Designing a nanobody against ribosomal protein uL22

The target was large ribosomal subunit protein uL22 from a Planctomycetota bacterium, and the binder was a nanobody of 112 residues. All structures and binding effects described here were computed, not observed.

Target sequence: MSTGNRAAAKRARNAKPRRTHRFQAEQHNARISPRKVGLVTTMIQGKRVEDALNELSFDNRRASTMVRKVLQSAVANASSIAGLDPMDLKVVHAVANEGFTLKRFHARGRGRGAAILRRNTHITVAVA

Starting design: EVQLVESGGGLVQAGGSLRLSCVASGIGPNMDNAAWYRQPPGNERDWVATIQGSVTNYADSVKGRFTVSRDNAKNTLYLQMNSLEPEDTATYYCWDFYNAIWGQGTLVTVSS

Folding the sequences together gives this model.
């Protein structure tokens, strides 16, 4: 009786003060297009962290590796700051926003050039 | 594939110590981000400790008594458990964040 009550009280206490906060992580200016990242963030939106990590581990796309690292960081923040069990977390926010776009001018020797666009992405993942 | 195998569990008297091991094997083991969980008899699984690179974090109920560590050369995660109490009785599991897999567990029984 007393052992179970102690464990339950511990969990409730660790969760309550930080429940009004989401725990998030960001990758700014990831060198990948926002569209490619958006396919992956959409895949994990709303899923349990365990399921999201599992799906990302089987996905070989470069965007999946980046999103997985951001998700792992968000989960780490939740456990280290609030003592939350990672298995109780869900992905509540996963977005890819356009970051800095570098325009490069490639001279062709006659005063003409071609613009080369290098798109970057802000990756944000939050768990609660 | 990747496997996690816990060991070091057993019967110990209150106040005693045990050291648990979790050995990762298989193609591409990664113990950089790992955790210990425990499941007391008849109860849900509880988080115990997390190690991420050089940073460790502990549940309040085990702070000061348990220490998580890692030996990269052996792909092994450790949990040093001191000043054990009967409430620490549980099956202990390791978790690998990268591969999203659990070990099979090792039983720790702390008698009063």
């Amino acid at each position: 009786m007393s052992t179970g009550n102690r464990a339950a009280a511990k969990r409730a206490r660790n969760a309550k003060p930080r429940r009004t906060h989401r725990f998030q992580a960001e990758q700014h200016n990831a060198r990948i297009s926002p569209r490619k990242v958006g396919l992956v963030t959409t895949m994990i939106q709303g899923k349990r962290v365990e399921d999201a990590l599992n799906e990302l581990s089987f996905d070989n796309r470069r965007a999946s590796t980046m999103v997985r690292k951001v998700l792992q960081s968000a989960v780490a923040n939740a456990s280290s700051i609030a003592g939350l069990d990672p298995m109780d977390l869900k992905v509540v926010h996963a977005v890819a926003n356009e970051g800095f776009t570098l325009k490069r001018f490639h001279a062709r020797g006659r005063g003409r050039g071609a613009a080369i666009l290098r798109r970057n992405t802000h990756i944000t993942v939050a768990v609660a | 594939e990747v496997q996690l195998v816990e060991s070091g569990g057993g019967l110990v008297q209150a106040g005693g110590s045990l050291r648990l091991s979790c050995v990762a094997s298989g193609i591409g083991p990664n113990m950089d981000n790992a955790a210990w969980y425990r499941q007391p008899p008849g109860n849900e699984r509880d988080w115990v400790a997390t190690i991420q690179g050089s940073v460790t974090n502990y549940a309040d109920s085990v702070k000061g008594r348990f220490t998580v560590s890692r030996d990269n050369a052996k792909n092994t995660l450790y949990l040093q458990m001191n000043s054990l109490e009967p409430e620490d009785t549980a099956t202990y599991y390791c978790w690998d964040f990268y591969n999203a897999i659990w070990g099979q567990g090792t039983l720790v029984t702390v008698s009063s």

Residues are numbered sequentially along each chain, not by an antibody scheme. The starting nanobody used both its framework and its binding loops. Framework residues Tyr37, Trp47, Trp95 and Trp102 covered the target's stretch from Gly83 to Met87, where a loop runs into a helix. In CDR2, Gln52 and Asn57 met target Ala76 and Ser80. In CDR3, Phe97, Tyr98 and Ala100 lay against helical parts of the target. Each design was built on, and compared with, the best one so far, called the parent.

Design 1. The first change was phenylalanine 97 to isoleucine, in CDR3. The phenylalanine rested on target Pro86, and its backbone hydrogen-bonded to target Gln72. Swapped into the parent, isoleucine impaired predicted binding. The variant could not be placed reliably on the target. Isoleucine is hydrophobic too, but branches next to the backbone and may have fitted the space poorly.

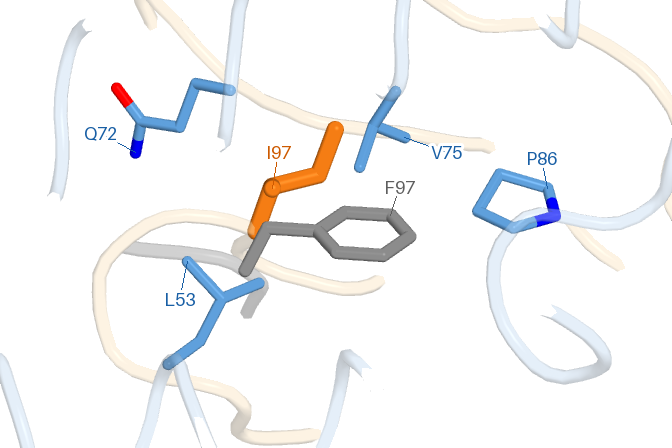
Phenylalanine 97 to isoleucine near target Leu53, Gln72, Val75 and Pro86, with the old side chain gray, the new one orange and target residues blue. Throughout, dashed lines are the polar contacts of just the one model drawn; the text counts only contacts that most of the models share.

Design 2. Asparagine 57, which lay against target Ser80 from CDR2, was changed to threonine. The predicted binding outcome, relative to the parent, was a wash. No dependable pose emerged, so the new contacts were unknown. One small polar residue may have served about as well as another, and the parent was kept.

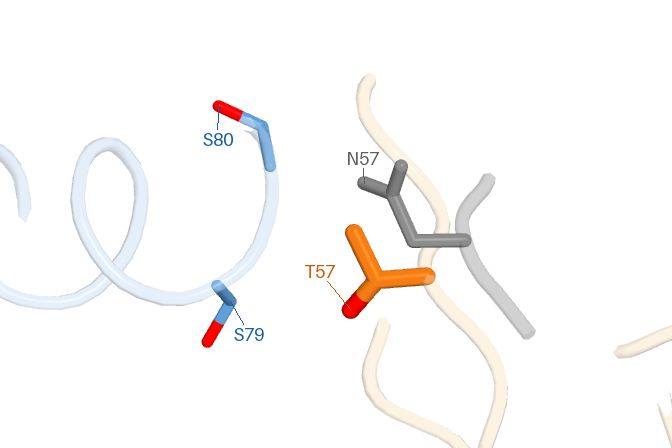
Asparagine 57 to threonine beside target Ser79 and Ser80.

Design 3. The change was tyrosine 98 to proline. This CDR3 tyrosine leaned on target Arg68 and hydrogen-bonded to it. Predicted affinity went down, and the binder's position became uncertain. Proline lacks the aromatic ring and hydroxyl group and also constrains the backbone, any of which could have mattered.

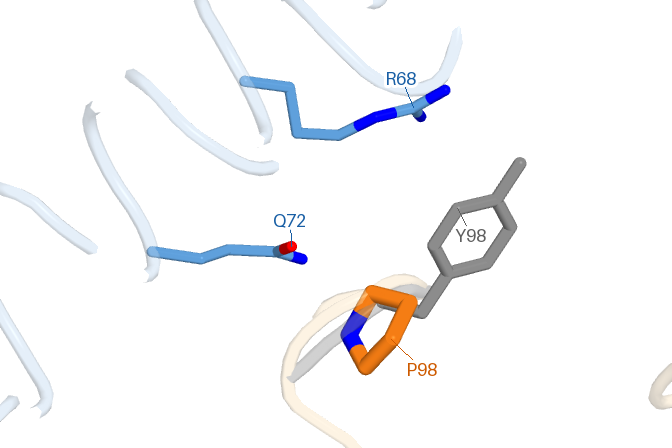
Tyrosine 98 to proline near target Arg68 and Gln72, laid onto the parent's pose.

Design 4. Tryptophan 95, at the base of CDR3 and in contact with target Met87, was changed to methionine. With this change, computed affinity fell. The complex was too uncertain to read, but a flexible chain probably offered Met87 less surface than a broad, rigid ring.

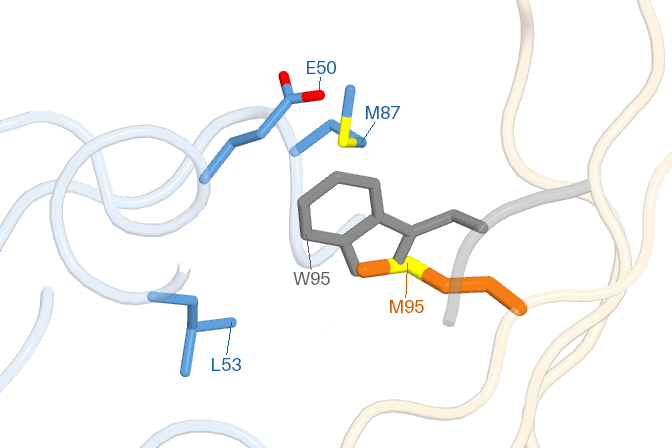
Tryptophan 95 to methionine near target Glu50, Leu53 and Met87.

Design 5. Four changes came together: asparagine 57 to serine, phenylalanine 97 to isoleucine, tyrosine 98 to tryptophan and alanine 100 to lysine. The old residues touched target Ser80, Gln72 and Pro86, Arg68, and Leu53 and Asn54, respectively. This binder was predicted to underperform the parent and had no trustworthy pose. Ile97 had been unfavorable alone and may have contributed, but the other changes could not be judged individually.

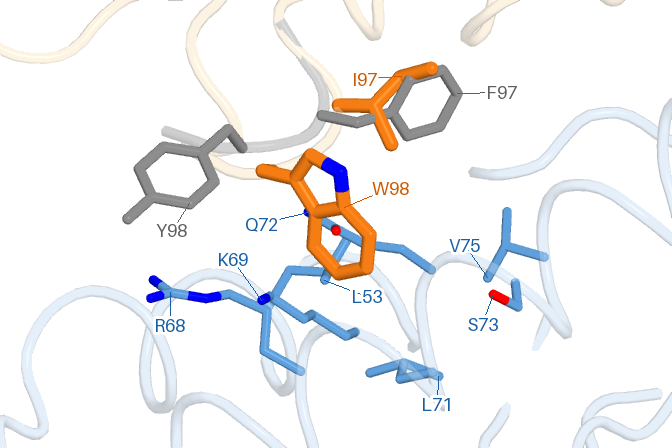
Tyrosine 98 to tryptophan and phenylalanine 97 to isoleucine near target Leu53, Arg68, Gln72 and Val75, laid onto the parent's pose.

Design 6. This design combined asparagine 33 to glutamine, threonine 50 to proline, tryptophan 95 to proline and tyrosine 98 to glutamine. Asn33 in CDR1 and Thr50 in CDR2 only grazed target Gln72 and Ser79, while Trp95 and Tyr98 engaged target Met87 and Arg68. Together, the changes weakened modelled binding, and no clear arrangement was found. Losing the aromatic rings was a plausible cause, as was strain from the prolines.

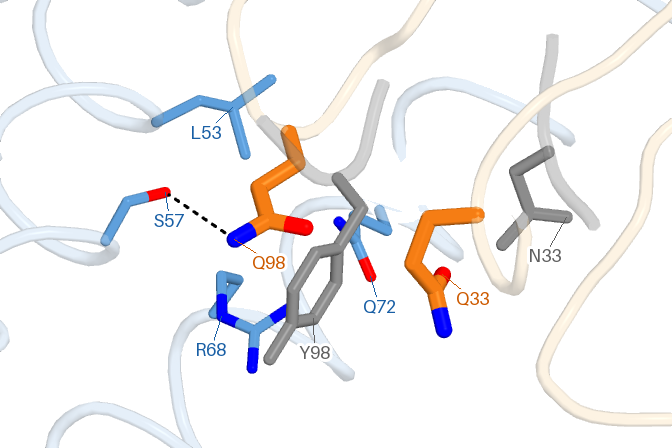
Tyrosine 98 to glutamine and asparagine 33 to glutamine near target Leu53, Ser57, Arg68 and Gln72.

Design 7. Alanine 59, a CDR2 residue with no lasting target contact, was changed to proline. The computed outcome against the parent was a gain. Pro59 also stayed clear of the target, but binder Trp95 now reached target Glu50, and Trp102 hydrogen-bonded to it. No direct contact explained the effect, though proline may have stiffened the backbone usefully. This design became the parent.

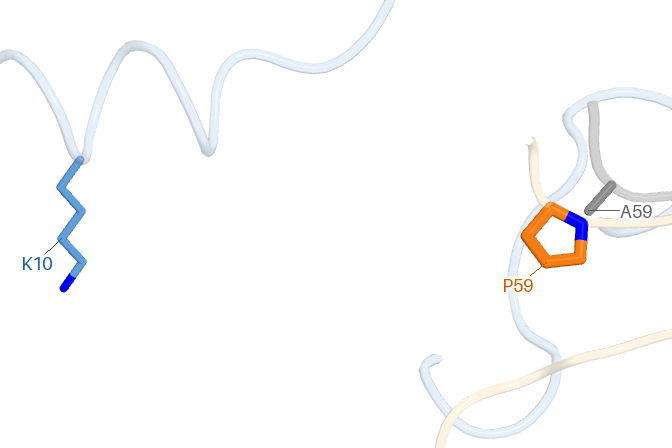
Alanine 59 to proline, shown with target Lys10.

Design 8. The change was alanine 100 to glutamine, where CDR3 sat against target Leu53 and Asn54. Predicted affinity for the variant dropped. Its pose was unresolved, but a long polar side chain may have been awkward to accommodate beside the hydrophobic leucine.

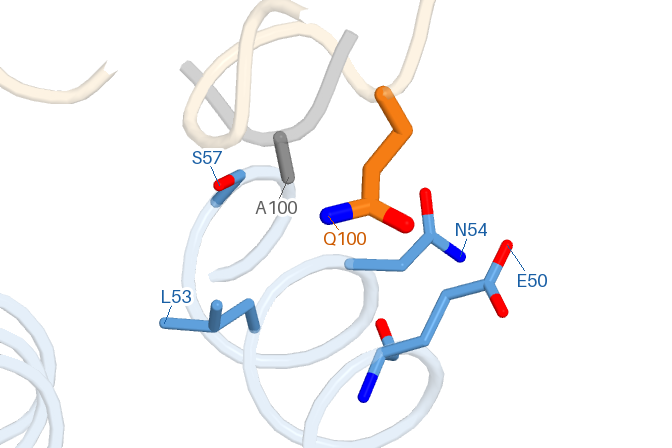
Alanine 100 to glutamine near target Glu50, Leu53, Asn54 and Ser57.

Design 9. Phenylalanine 97, still resting on target Pro86, was changed to asparagine. With asparagine, expected affinity fell sharply, and the binder could not be positioned with any certainty. A small amide was probably a poor substitute on a nonpolar surface, since burying it sheds water without supplying new hydrogen-bond partners.

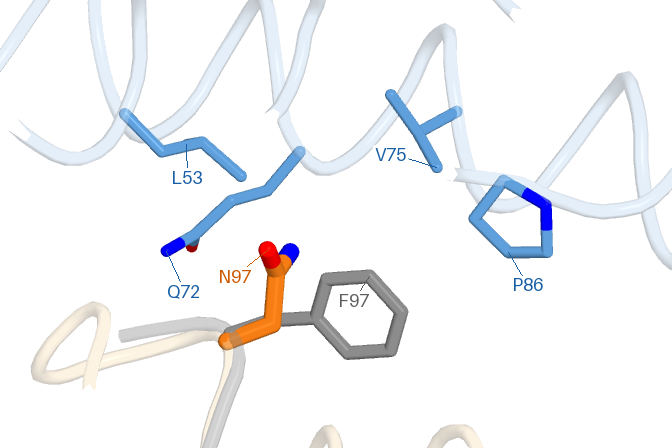
Phenylalanine 97 to asparagine near target Leu53, Gln72, Val75 and Pro86, laid onto the parent's pose.

Design 10. The change was asparagine 33 to phenylalanine, at the CDR1 position that just brushed target Gln72. This binder was predicted to outbind the parent by a wide margin. The ring settled on target Val75, Ala76 and Ser79, while binder Val55 reached target Ser80 and Asn57 hydrogen-bonded to the backbone of target Ser79 and Ile81. Some contacts were lost, including the bond from binder Tyr98 to target Arg68. The ring most likely covered a largely nonpolar helix face that asparagine had left open. This design became the parent.

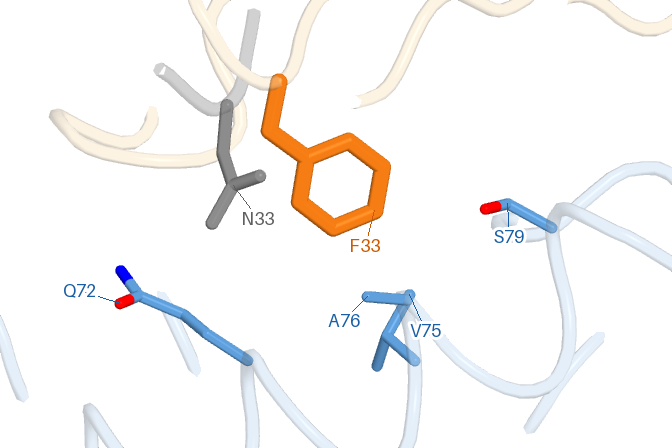
Asparagine 33 to phenylalanine near target Gln72, Val75, Ala76 and Ser79.

Design 11. Phenylalanine 97 was changed to leucine. In this parent it touched target Val75 and Pro86, with its backbone bonded to Gln72. Swapped in, leucine did not appreciably alter predicted binding. It kept the backbone bond and lay against Gln72 and Val75, while binder Phe33 took over the contact with Pro86. Neighboring hydrophobic residues apparently shared the work. Isoleucine had been tried before Phe33 was present, so the two results were not directly comparable. The parent retained Phe97.

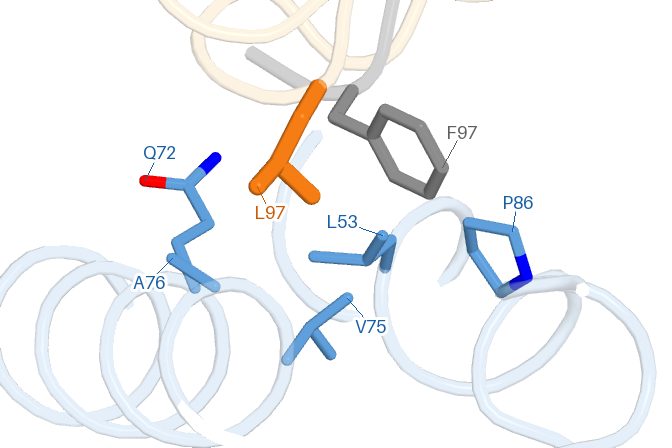
Phenylalanine 97 to leucine near target Leu53, Gln72, Val75, Ala76 and Pro86.

Design 12. The changes were asparagine 57 to serine, tyrosine 58 to leucine, tyrosine 98 to phenylalanine and alanine 100 to aspartate. Asn57 bonded to the target backbone at Ser79, Ile81 and Gly83, and Tyr58 skimmed Gly83. Tyr98's backbone bonded to target Arg68 and Gln72, and Ala100 met target Leu53 and Asn54. The predicted outcome was a large loss, and the pose shifted. Phe98 preserved its backbone bonds, but binder Ser57 kept only the bond to Ser79, Leu58 made no lasting contact, and Asp100 hardly reached Leu53. A weaker hold on the loop and a charge beside leucine were both plausible causes, though neither was isolated.

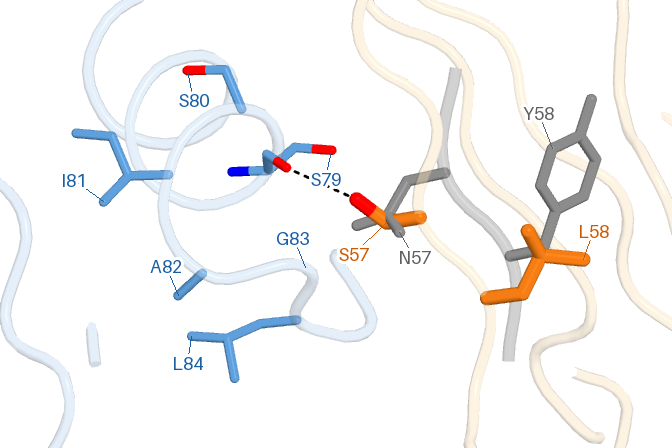
Asparagine 57 to serine and tyrosine 58 to leucine beside target Ser79 through Leu84.

Design 13. Alanine 100, against target Leu53 and Asn54, was changed to valine. Predicted affinity went up. Valine kept those contacts and extended to target Ser57, while binder Tyr98 lost its backbone bond to Arg68 and settled against Gln72. Taken with the glutamine result, this suggested room for a little more bulk if it was compact and nonpolar. This design became the parent.

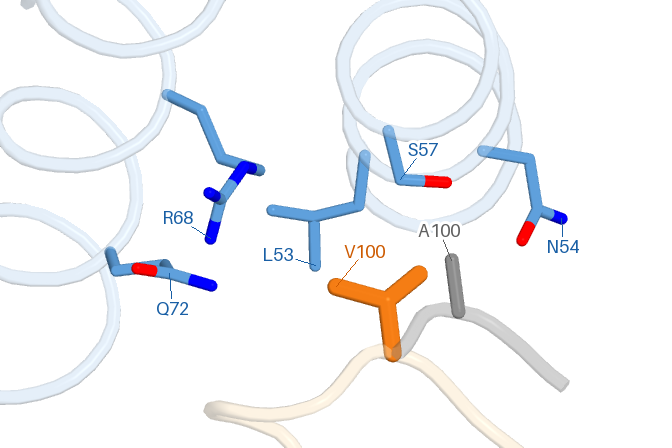
Alanine 100 to valine near target Leu53, Asn54, Ser57, Arg68 and Gln72.

Design 14. This design combined proline 29 to alanine, methionine 31 to leucine, glutamine 52 to histidine and tyrosine 98 to tryptophan. The two CDR1 residues had no persistent target contact, Gln52 touched target Ala76, and Tyr98 lay on Gln72 and bonded to it through the backbone. With these changes, modelled affinity rose. Ala29 and Leu31 remained off the interface. His52 added packing and a hydrogen bond to target Ser79, and Trp98 extended to Ala76. Fuller coverage of the helix was a likely reason, but no single change could be credited. All four passed into the new parent.

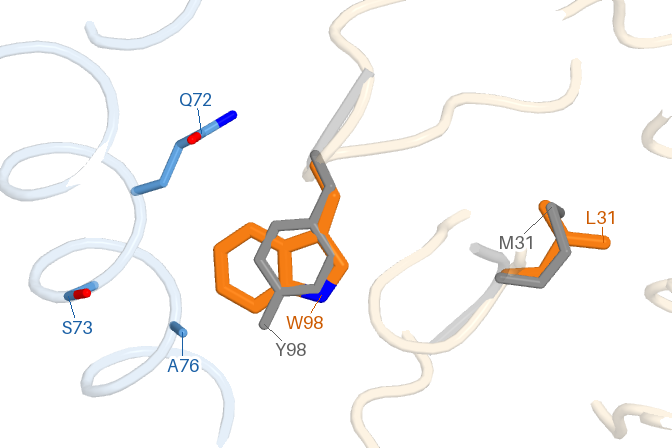
Tyrosine 98 to tryptophan and methionine 31 to leucine, with target Gln72, Ser73 and Ala76.

Design 15. The changes were phenylalanine 33 to valine, threonine 50 to leucine, tyrosine 58 to phenylalanine and phenylalanine 97 to leucine. Phe33 covered target Val75, Ala76 and Ser79, and Phe97 engaged Gln72, Val75 and Pro86. Thr50 and Tyr58 only grazed target Pro86 and Gly83. This binder was predicted to underperform the parent severely. Val33 scarcely reached Ala76, Leu50 met Ser79, and Phe58 lost touch with the target. Leu97 gained Ala76 but left Pro86. Shrinking residue 33 was a likely cause, perhaps compounded because its ring could no longer compensate for Leu97, but the changes were not separated.

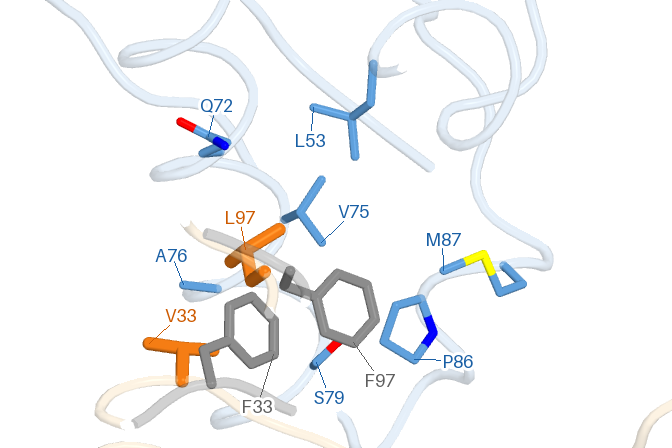
Phenylalanine 97 to leucine and phenylalanine 33 to valine near target Gln72, Val75, Ala76, Ser79 and Pro86.

Design 16. The single change was phenylalanine 33 to asparagine, restoring the starting residue over target Val75, Ala76 and Ser79. Swapped into the parent, it greatly impaired predicted binding. Asn33 made only a glancing contact with Ala76, and binder Trp98 lost its hold on that residue. The ring thus appeared to remain important even after the other changes.

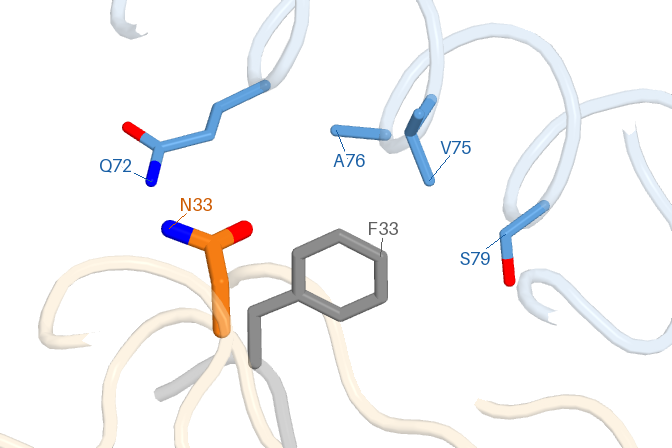
Phenylalanine 33 to asparagine near target Gln72, Val75, Ala76 and Ser79.

Design 17. Valine 55, in CDR2 and lightly touching target Ser79 and Ser80, was changed to phenylalanine. The computed outcome against the parent was roughly a wash. The ring found no stable contact. Binder Asn57 gained a bond to the backbone of target Leu84, while Val100 lost target Asn54 and Trp102 lost its bond to Glu50. Extra bulk seemed to offer little at this edge, and the parent was kept.

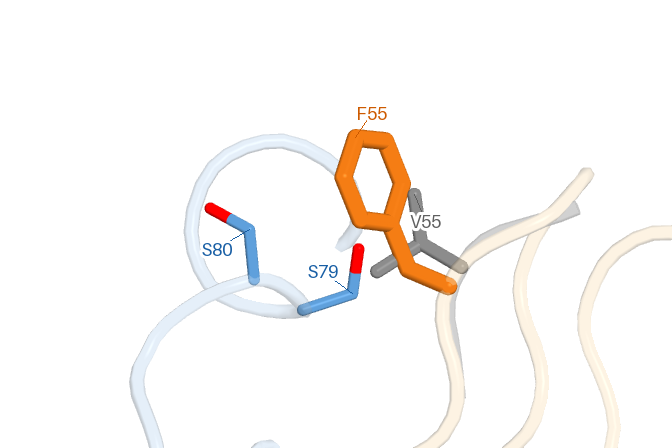
Valine 55 to phenylalanine beside target Ser79 and Ser80.

The best design overall was design 14, carrying Ala29, Leu31, Phe33, His52, Pro59, Trp98 and Val100. It was predicted to bind far better than the start, with a confidently modelled interface.

Final design: EVQLVESGGGLVQAGGSLRLSCVASGIGANLDFAAWYRQPPGNERDWVATIHGSVTNYPDSVKGRFTVSRDNAKNTLYLQMNSLEPEDTATYYCWDFWNVIWGQGTLVTVSS

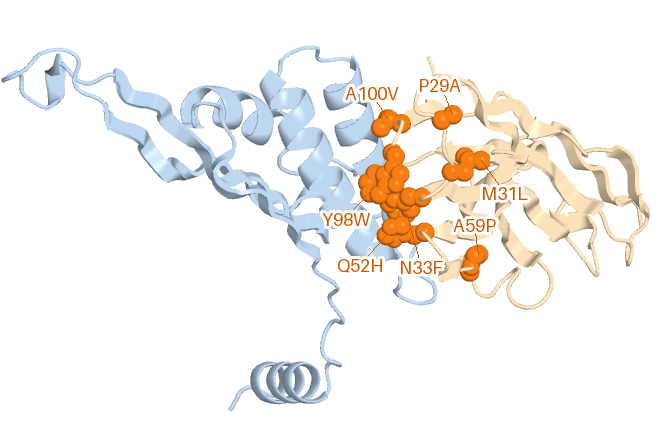
The final complex, with the target pale blue, the binder pale orange and side chains that differ from the start as orange spheres.

The predictions favored, above all, covering the target's helix face at Val75, Ala76 and Ser79 with phenylalanine at binder position 33. Beside it, position 97 suited phenylalanine, with leucine tolerated when Phe33 was present. Position 100 favored compact, nonpolar valine against target Leu53, Asn54 and Ser57, and position 95 favored tryptophan over methionine against target Met87. Pro59 helped without touching the target. His52 and Trp98 added helix contacts, but were favored only as part of a group.

The remaining interface came from residues present at the start. Binder Asn57 bonded to the target's loop backbone, and Tyr37 and Trp47 covered the stretch around target Asp85. Trp102 and Arg45 paired with target Glu50 through a hydrogen bond and a salt bridge, although Arg45 also lay near the like charge of target Arg48. The framework residues among these were never varied.

The predictions argued against asparagine at 33 or 97, isoleucine at 97 in the starting background, proline at 98 and glutamine at 100. Charged residues at 100 appeared only in unfavorable combinations, and a ring at 55 brought no benefit. Overall, they favored well-fitted hydrophobic side chains over the target's helices, with polar groups placed where a partner was available.